# A nanobody against a bacterial peroxiredoxin: questions and results

The target is a bacterial thioredoxin-dependent peroxiredoxin, and the binder is a nanobody.

Target sequence: MTTATAAPETTPISLGSIAPDFSLPDSENKQWKLSKFLGKKPVALFFYPLDWSPTCTKENACFSRDLSRFGKCAEVAGISIDSVWSHKAWKTHMGLNHTLLADMQRKVCKAYGLYFPDANISQRATVLIGKNGKIAWVHVEPDITKERDYKELEDQLAKLQ

Starting nanobody: QVQLAESGGGLVQAGGSLRLSCAASGRTDSILEMGWFRQAPGKERDFVAGIVVARGITYYADSVKGRFTITRDNYKNTLYLQMDSLKPEDTAVYYCKGDYYDKDKKQFYEVWGQGTLVTVSS

Co-folded model of the target and the binder:
Amino acid sequence: MTTATAAPETTPISLGSIAPDFSLPDSENKQWKLSKFLGKKPVALFFYPLDWSPTCTKENACFSRDLSRFGKCAEVAGISIDSVWSHKAWKTHMGLNHTLLADMQRKVCKAYGLYFPDANISQRATVLIGKNGKIAWVHVEPDITKERDYKELEDQLAKLQ
Amino acid sequence: QVQLAESGGGLVQAGGSLRLSCAASGRTDSILEMGWFRQAPGKERDFVAGIVVARGITYYADSVKGRFTITRDNYKNTLYLQMDSLKPEDTAVYYCKGDYYDKDKKQFYEVWGQGTLVTVSS
């Protein structure tokens, strides 16, 4: 096995797969590249459908509040199909301070099998990537209106230590 | 279900102005955010301006800040983009976007209009 293989667009990436590398702009329009962190600490990718929705705002505020706990254990990034400008405004108006990545072209959510084509958005899903660059955990929320299980995320992150 | 229809595009001289309209129909009370995007030939679709419906928060790409103004008429369910001091690099197809929640399908949706062409001649 010499290269990562992207998942089908709508089938979540499998446990043990090599995580597809990517580069996306953060809210300061600086490129964030996954492979920069591999080998150093686990990476937690927090896919969510849309900025400004009540559910997404509540979840991301929770992550921002607790970032120091997660940031010691893993590199954390939120990912949505919204623009850099939406992320910047959303962080400013809602007091968010964790990394948000703009997947406007849907390339990353498609590569991770988290694209929902009927709605043209990302699923609500958590992907944990181990230091070895392999997918350690994937959870897709069956009800997109419900916040993800914060305690289970913590438990899974603890297993990666 | 939300449908979007843009109008107001056309040919304009550099330095001129246009106002784009986007009529929203269907379940418009479920719209969370609306915005304008544009796509120049051979380029990817790019963000222009957005408005958060419930709070009235507006935000802009740096390239249009100070020249473009996004507004929404809640009674008419119509989104506007006032474009002033137009430049040739503003030439693009302009798309209206809406994000909404469909309670029957229990799902968030992003919806786009069909686009309206703006051509700015030098």
């Amino acid at each position: 096995m010499t290269t990562a293989t992207a998942a089908p667009e709508t089938t979540p990436i499998s446990l043990g797969s090599i995580a597809p590398d990517f580069s996306l702009p953060d809210s300061e329009n600086k490129q964030w590249k996954l492979s920069k962190f591999l080998g150093k600490k686990p990476v937690a990718l927090f896919f969510y459908p849309l900025d400004w929705s009540p559910t997404c705002t509540k979840e991301n505020a929770c992550f921002s509040r607790d970032l120091s706990r997660f940031g010691k254990c893993a590199e954390v990034a939120g990912i949505s199909i919204d623009s850099v400008w939406s992320h910047k405004a959303w962080k400013t108006h809602m007091g968010l301070n964790h990394t948000l990545l703009a997947d406007m072209q849907r390339k990353v959510c498609k590569a991770y099998g988290l694209y929902f084509p009927d709605a043209n958005i990302s699923q609500r899903a958590t992907v944990l990537i181990g230091k070895n660059g392999k997918i350690a955990w994937v959870h897709v929320e069956p009800d997109i209106t419900k916040e993800r299980d914060y305690k289970e995320l913590e438990d899974q992150l603890a297993k990666l230590q | 279900q939300v449908q979007l229809a843009e109008s107001g595009g056309g040919l304009v001289q550099a330095g001129g102005s246009l106002r784009l309209s986007c009529a929203a129909s269907g379940r418009t009370d479920s719209i969370l955010e609306m915005g304008w995007f544009r796509q120049a030939p051979g380029k990817e679709r790019d963000f222009v301006a957005g408005i958060v419906v419930a709070r009235g928060i507006t935000y802009y790409a740096d390239s249009v800040k100070g020249r473009f103004t996004i507004t929404r008429d809640n009674y008419k369910n119509t989104l506007y983009l006032q474009m002033d001091s137009l430049k040739p690099e503003d030439t693009a197809v302009y798309y209206c976007k809406g994000d909404y929640y469909d309670k029957d399908k229990k799902q968030f949706y992003e919806v786009w209009g069909q686009g309206t062409l703006v051509t700015v001649s030098s």

Every structure and every verdict on binding below is a computer model's prediction; none of it has been measured in the laboratory.

## CDR2 position 59 with the CDR3 loop

What happens when the starting design, the first incumbent, takes two mutations together, Y59E in CDR2 and D99S in CDR3?

Result: The variant is predicted to weaken binding greatly, so the incumbent stays. Binder Y59 packs on target W52, W85, S86 and A89 and hydrogen-bonds to S86. Binder D99 packs on target L50 but lies close to D82, which has the same charge. The variant gives no reliable pose, so its new contacts can't be read. Glutamate puts a charge where an aromatic ring met two tryptophans, a likely handicap, though the pair doesn't show which mutation does the harm.

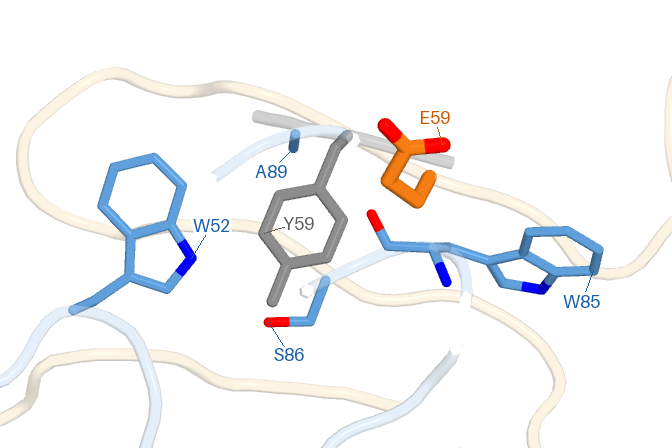
Close-up of Y59E, with the old side chain in gray, the new one in orange and target residues W52, W85, S86 and A89 in blue. Throughout, dashed lines are the polar contacts of just the one model drawn; the discussion ignores those that don't recur across predictions.

How does the same incumbent respond to Y59I in CDR2 combined with E110Q in CDR3?

Result: Binding is again predicted to diminish greatly, and the incumbent is kept. Isoleucine has neither the ring nor the hydroxyl of Y59. At the other site, binder E110 forms a salt bridge with target R106, a hydrogen bond to N120 and a backbone-to-backbone hydrogen bond with A119. Glutamine has no charge for R106. Either loss could matter, but with no dependable pose the two can't be separated.

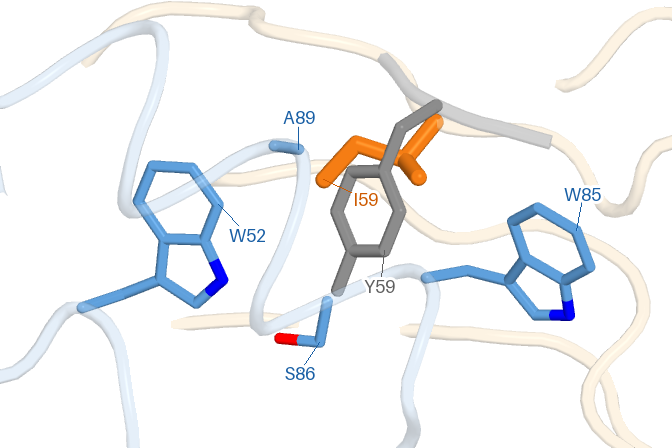
Close-up of Y59I laid onto the earlier design's pose, with target residues W52, W85, S86 and A89.

What if position 59 changes alone, from one aromatic residue to another, as Y59W?

Result: This single mutation is predicted to weaken binding greatly; the incumbent remains. Here the effect belongs to position 59 alone. Tryptophan is aromatic too, but it is larger and lacks tyrosine's hydroxyl, so an aromatic ring by itself seems not to be enough beside target W52, W85, S86 and A89. The model finds no trustworthy pose that would show whether size or the lost hydroxyl matters more.

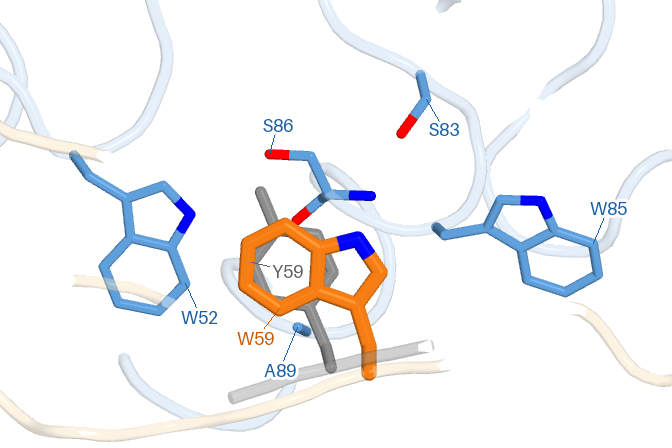
Close-up of Y59W, with target residues W52, S83, W85, S86 and A89.

## CDR1 and CDR2 alongside CDR3

What do E33F in CDR1 and Q107I in CDR3 do together?

Result: The pair is predicted to diminish binding greatly, leaving the incumbent in place. Binder E33 sits near target D82, a like charge, while binder Q107 packs on F116 and I144. Removing the negative charge and adding a greasy side chain both look reasonable on paper, so the old contacts don't explain the loss, and no firm pose emerges to help.

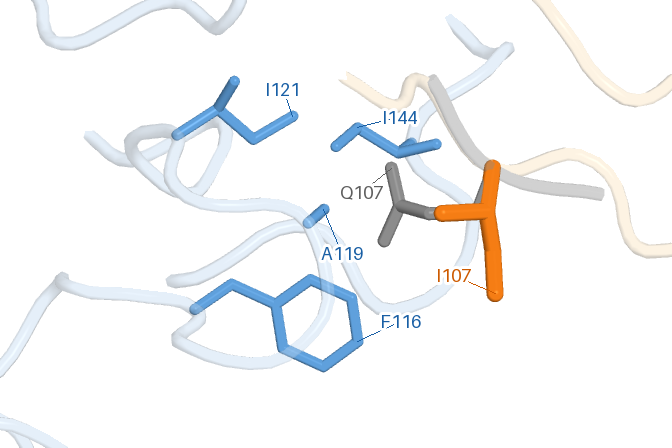
Close-up of Q107I laid onto the earlier design's pose, with target residues F116, A119, I121 and I144.

How does Y59L in CDR2 fare when it comes with E110F in CDR3?

Result: A large loss of binding is predicted, and the incumbent is unchanged. Leucine can offer target W52 and W85 a greasy surface, but no ring and no hydrogen bond to S86. Phenylalanine at 110 gives up the charge that paired with target R106. The absence of a settled pose leaves the blame undivided.

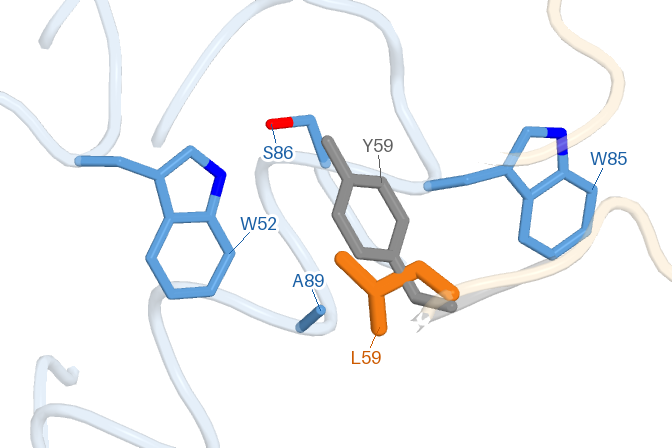
Close-up of Y59L laid onto the earlier design's pose, with target residues W52, W85, S86 and A89.

What is the effect of V52A in CDR2 together with E110Q in CDR3?

Result: The variant is predicted to weaken binding greatly, and the incumbent holds. Binder V52 packs on target W52; alanine is smaller and probably covers less of that ring. E110Q again removes the charge that faces target R106. The pose is unreliable, and neither mutation was tried alone here.

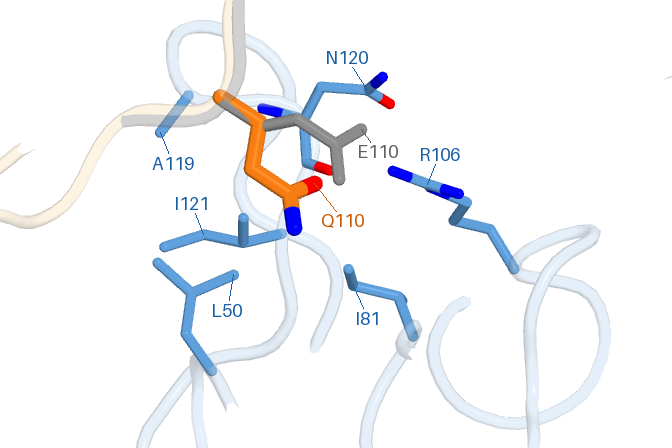
Close-up of E110Q laid onto the earlier design's pose, with target residues L50, I81, R106, A119, N120 and I121.

Binder Y109 lies in CDR3. What does Y109R do as a single mutation?

Result: Binding is predicted to diminish greatly, so the incumbent stays. Binder Y109 packs on target D118 and A119. Arginine could in principle attract D118, yet it gives up the aromatic ring, and that loss may outweigh the added charge. No reliable pose is available to test the idea.

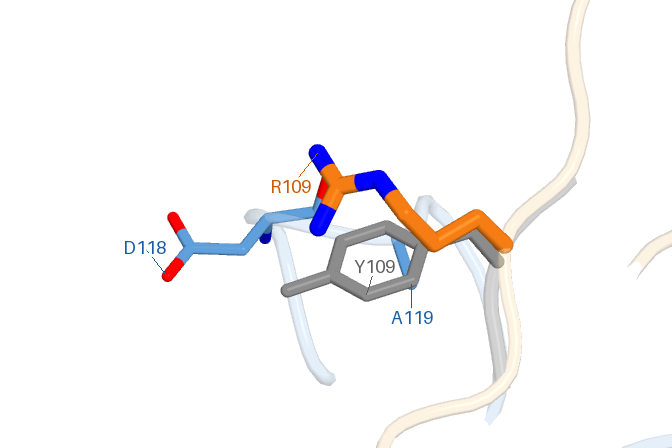
Close-up of Y109R, with target residues D118 and A119.

## The W52 and H93 surface, and the CDR3 contacts

What do L32M in CDR1 and I57W in CDR2 do to the incumbent?

Result: Together they are predicted to strengthen binding, and the variant becomes the new incumbent. Binder M32 keeps the packing on target S53 that L32 had. Binder W57 keeps I57's contacts with target W52 and H93 and adds M94. The broader aromatic surface of tryptophan is a plausible source of the gain, although the pair was not split. Binder E33 also no longer sits close to target D82.

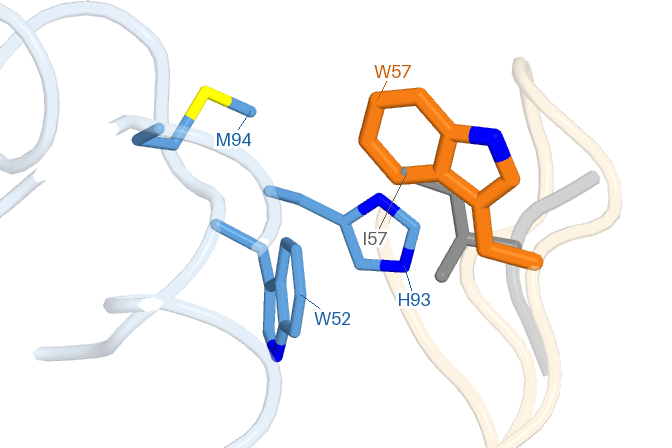
Close-up of I57W, with target residues W52, H93 and M94.

With M32 and W57 now in place, how does the incumbent take Y59P in CDR2 and F108W in CDR3?

Result: The pair is predicted to weaken binding greatly and is not carried forward. Proline removes the ring and hydroxyl that Y59 offers target W52, W85, S86 and A89. Binder F108 packs on target P49, L50, S53 and I144, where the bulkier tryptophan may fit less well. The pose is too uncertain to apportion the loss.

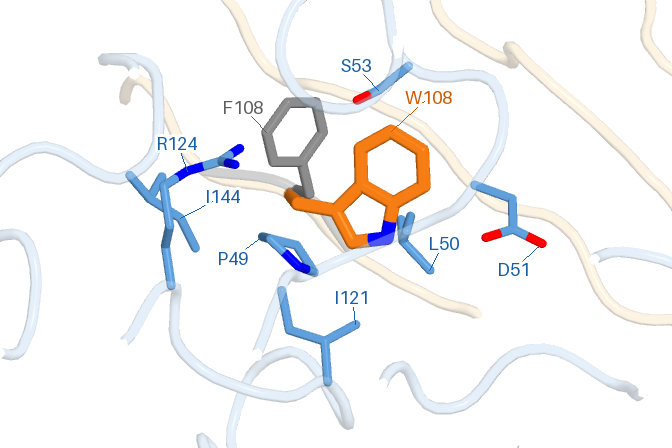
Close-up of F108W laid onto the earlier design's pose, with target residues P49, L50, D51, S53, I121, R124 and I144.

What follows from two CDR3 mutations, D99L and E110V?

Result: A large drop in binding is predicted, and the incumbent is retained. Leucine at 99 removes the like charge near target D82 and could still meet L50, so that change alone gives no obvious reason for failure. Valine at 110 can't form the salt bridge with target R106 or the side-chain hydrogen bond to N120. With no convincing pose, the cause stays open.

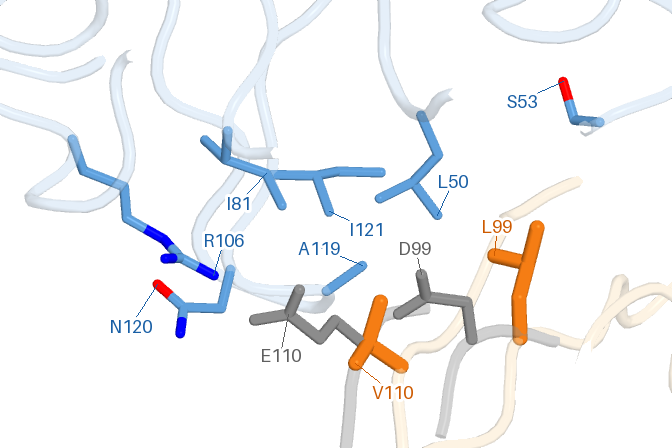
Close-up of E110V and D99L, with target residues L50, S53, I81, R106, A119, N120 and I121.

How does the incumbent respond to D99P and K106N, both in CDR3?

Result: The variant is predicted to diminish binding greatly, and the incumbent stands. This time the new contacts can be read. Binder P99 has only a slight contact with target L50, while N106 gains hydrogen bonds to D143 and T145. Elsewhere, binder E44 swaps its salt bridge with target K107 for a hydrogen bond to Q105, R45 loses a backbone hydrogen bond to Q105, and Y59 loses its bond to S86. The new polar contacts apparently don't repay these losses.

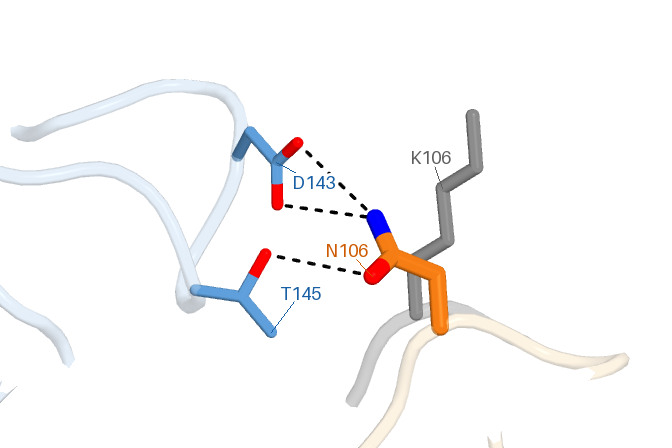
Close-up of K106N, with target residues D143 and T145.

What do W57Y in CDR2 and Y109F in CDR3 do in combination?

Result: Binding is predicted to weaken greatly; the incumbent keeps W57 and Y109. Tyrosine is smaller than tryptophan and may cover less of target W52, H93 and M94. Phenylalanine differs from Y109 only by the missing hydroxyl, near target D118 and A119. Such modest changes don't clearly explain so large a loss, and no sound pose is offered.

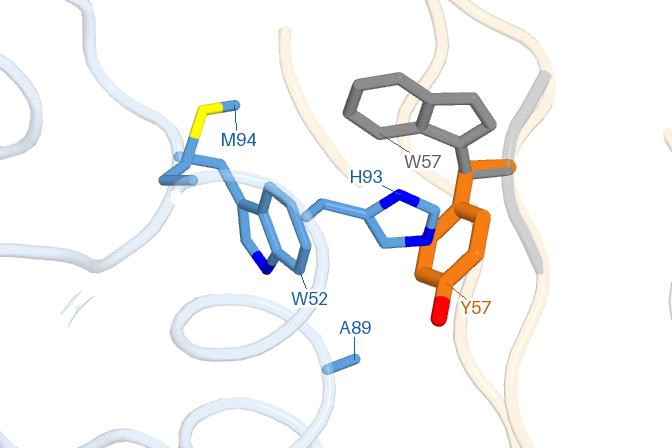
Close-up of W57Y laid onto the earlier design's pose, with target residues W52, A89, H93 and M94.

What if CDR3 gains two positive charges, through Y101K and Q107R?

Result: The variant is predicted to diminish binding greatly, so the incumbent remains. Binder Y101 packs on target T145, and Q107 packs on F116, A119 and I144. These target residues carry no negative charge to welcome lysine or arginine, which probably counts against the pair. The pose is not dependable, and the two effects can't be told apart.

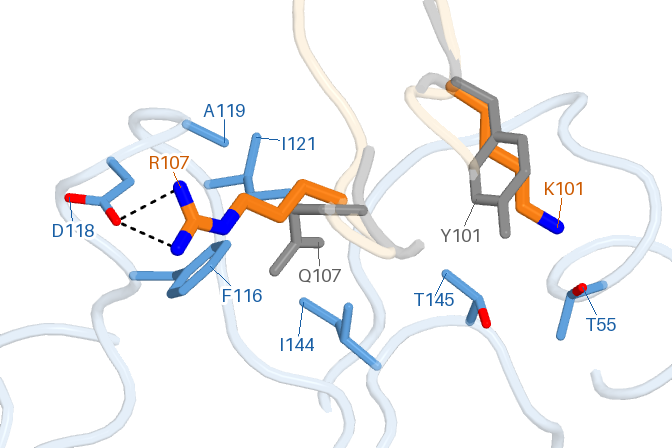
Close-up of Q107R and Y101K, with target residues T55, F116, D118, A119, I121, I144 and T145.

## CDR3 positions 99, 108 and 110 with CDR1 position 32

What does E110L in CDR3 do on its own?

Result: The single mutation is predicted to boost binding, and the variant becomes the incumbent. Binder L110 loses E110's salt bridge with target R106 and its hydrogen bond to N120. It keeps the backbone-to-backbone hydrogen bond with A119 and gains packing on I81. A greasy side chain suits I81, which may offset the lost polar contacts.

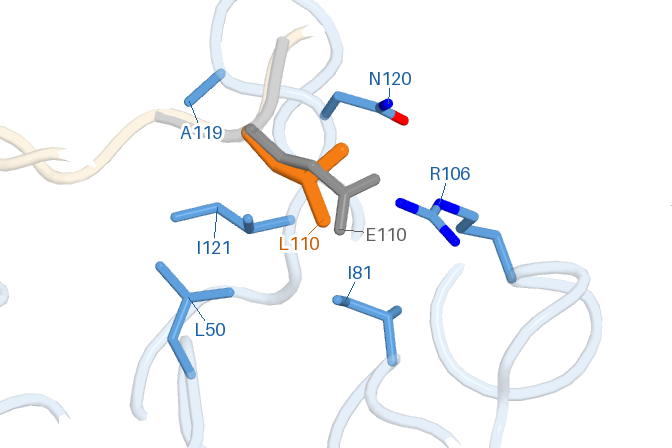
Close-up of E110L, with target residues L50, I81, R106, A119, N120 and I121.

How do M32F in CDR1 and D99T in CDR3 act together on this new incumbent?

Result: They are predicted to strengthen binding, and both are carried forward. Binder M32 touched only target S53; F32 packs on L50, W52 and S53. Binder T99 keeps the contact with L50 without a like charge near D82. Wider aromatic packing and less repulsion are both plausible reasons, not separable here. Some contacts go: Q107 leaves I144, and L110 leaves I81.

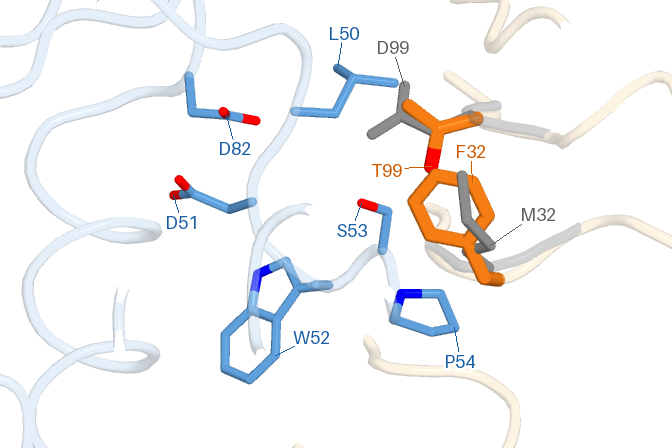
Close-up of M32F and D99T, with target residues L50, D51, W52, S53, P54 and D82.

What happens with F32V in CDR1 and Y109P in CDR3?

Result: The pair is predicted to weaken binding greatly, and the incumbent is kept. Each mutation removes an aromatic ring: F32's from target L50, W52 and S53, and Y109's from D118 and A119. That shared loss is a reasonable explanation, but the model gives no solid pose and no way to rank the two.

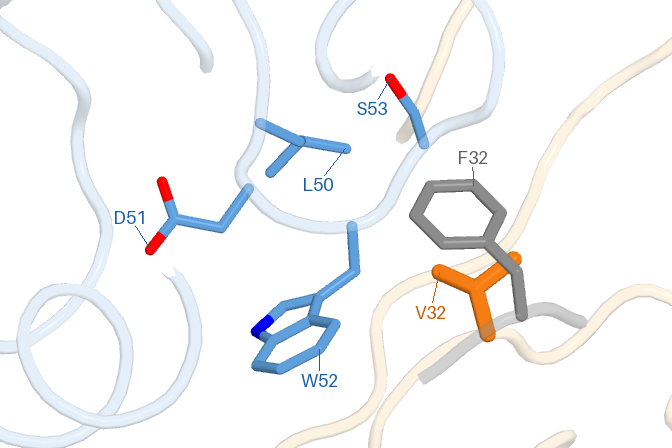
Close-up of F32V, with target residues L50, D51, W52 and S53.

What does F108G do as a single mutation in CDR3?

Result: Binding is predicted to diminish greatly, and the incumbent is unchanged. Binder F108 packs on target P49, L50, S53, T55 and I144. Glycine has no side chain to fill that space, which probably explains the loss, although the variant's own pose is unreliable.

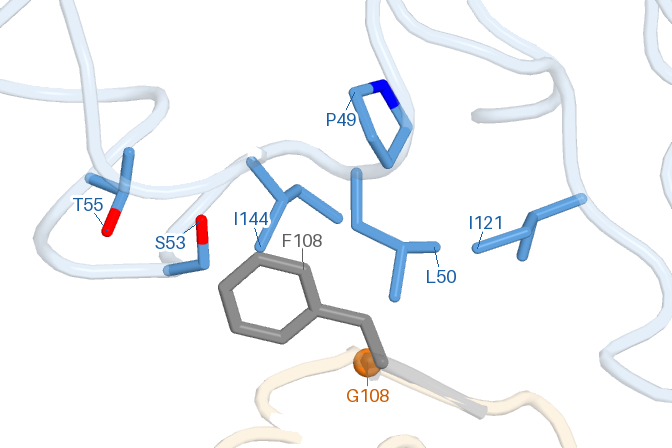
Close-up of F108G laid onto the earlier design's pose, with target residues P49, L50, S53, T55, I121 and I144.

## What this target wants from a binder

The best design overall is the incumbent carrying F32, W57, T99 and L110. It is predicted to bind far more strongly than the starting nanobody.

Final nanobody: QVQLAESGGGLVQAGGSLRLSCAASGRTDSIFEMGWFRQAPGKERDFVAGIVVARGWTYYADSVKGRFTITRDNYKNTLYLQMDSLKPEDTAVYYCKGTYYDKDKKQFYLVWGQGTLVTVSS

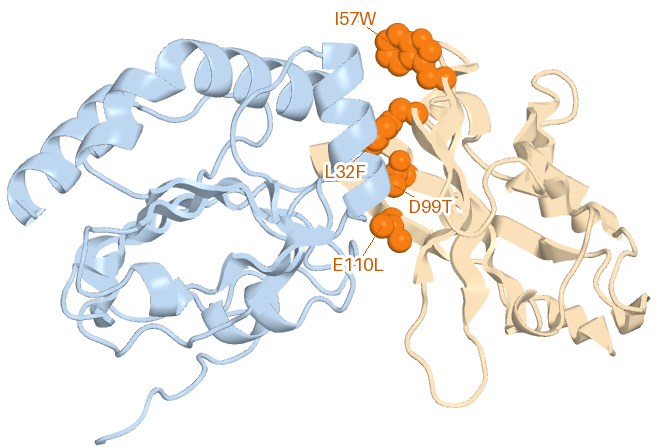
The whole final complex, with the target in pale blue, the binder in pale orange and the side chains that differ from the start as orange spheres.

The predictions favor aromatic side chains at several binder positions. Y59 is the least replaceable: all five substitutes accompany large losses, and tryptophan fails alone. Its ring and hydroxyl together suit target W52, W85 and S86. F108 should keep its bulk against P49, L50 and I144, since glycine fails alone. Y109 is best left as tyrosine beside D118 and A119; arginine fails alone, while phenylalanine and proline were tried only in pairs.

Tryptophan at 57 and phenylalanine at 32 are favored for broad packing around target W52, though both arrived with partners. Threonine at 99 also belongs to a winning pair; serine, leucine and proline there appear only in losing pairs, so the rule for that site is uncertain.

At 110, leucine helps by itself, so the salt bridge with target R106 is dispensable. This doesn't license every greasy residue, because phenylalanine and valine appear in losing pairs.

The predictions also advise against adding positive charge at 101 and 107 together, or trimming V52 while changing E110. The framework contacts, including E44 with target K107 and F47 with W85, were never mutated, so keeping them is simply the cautious choice.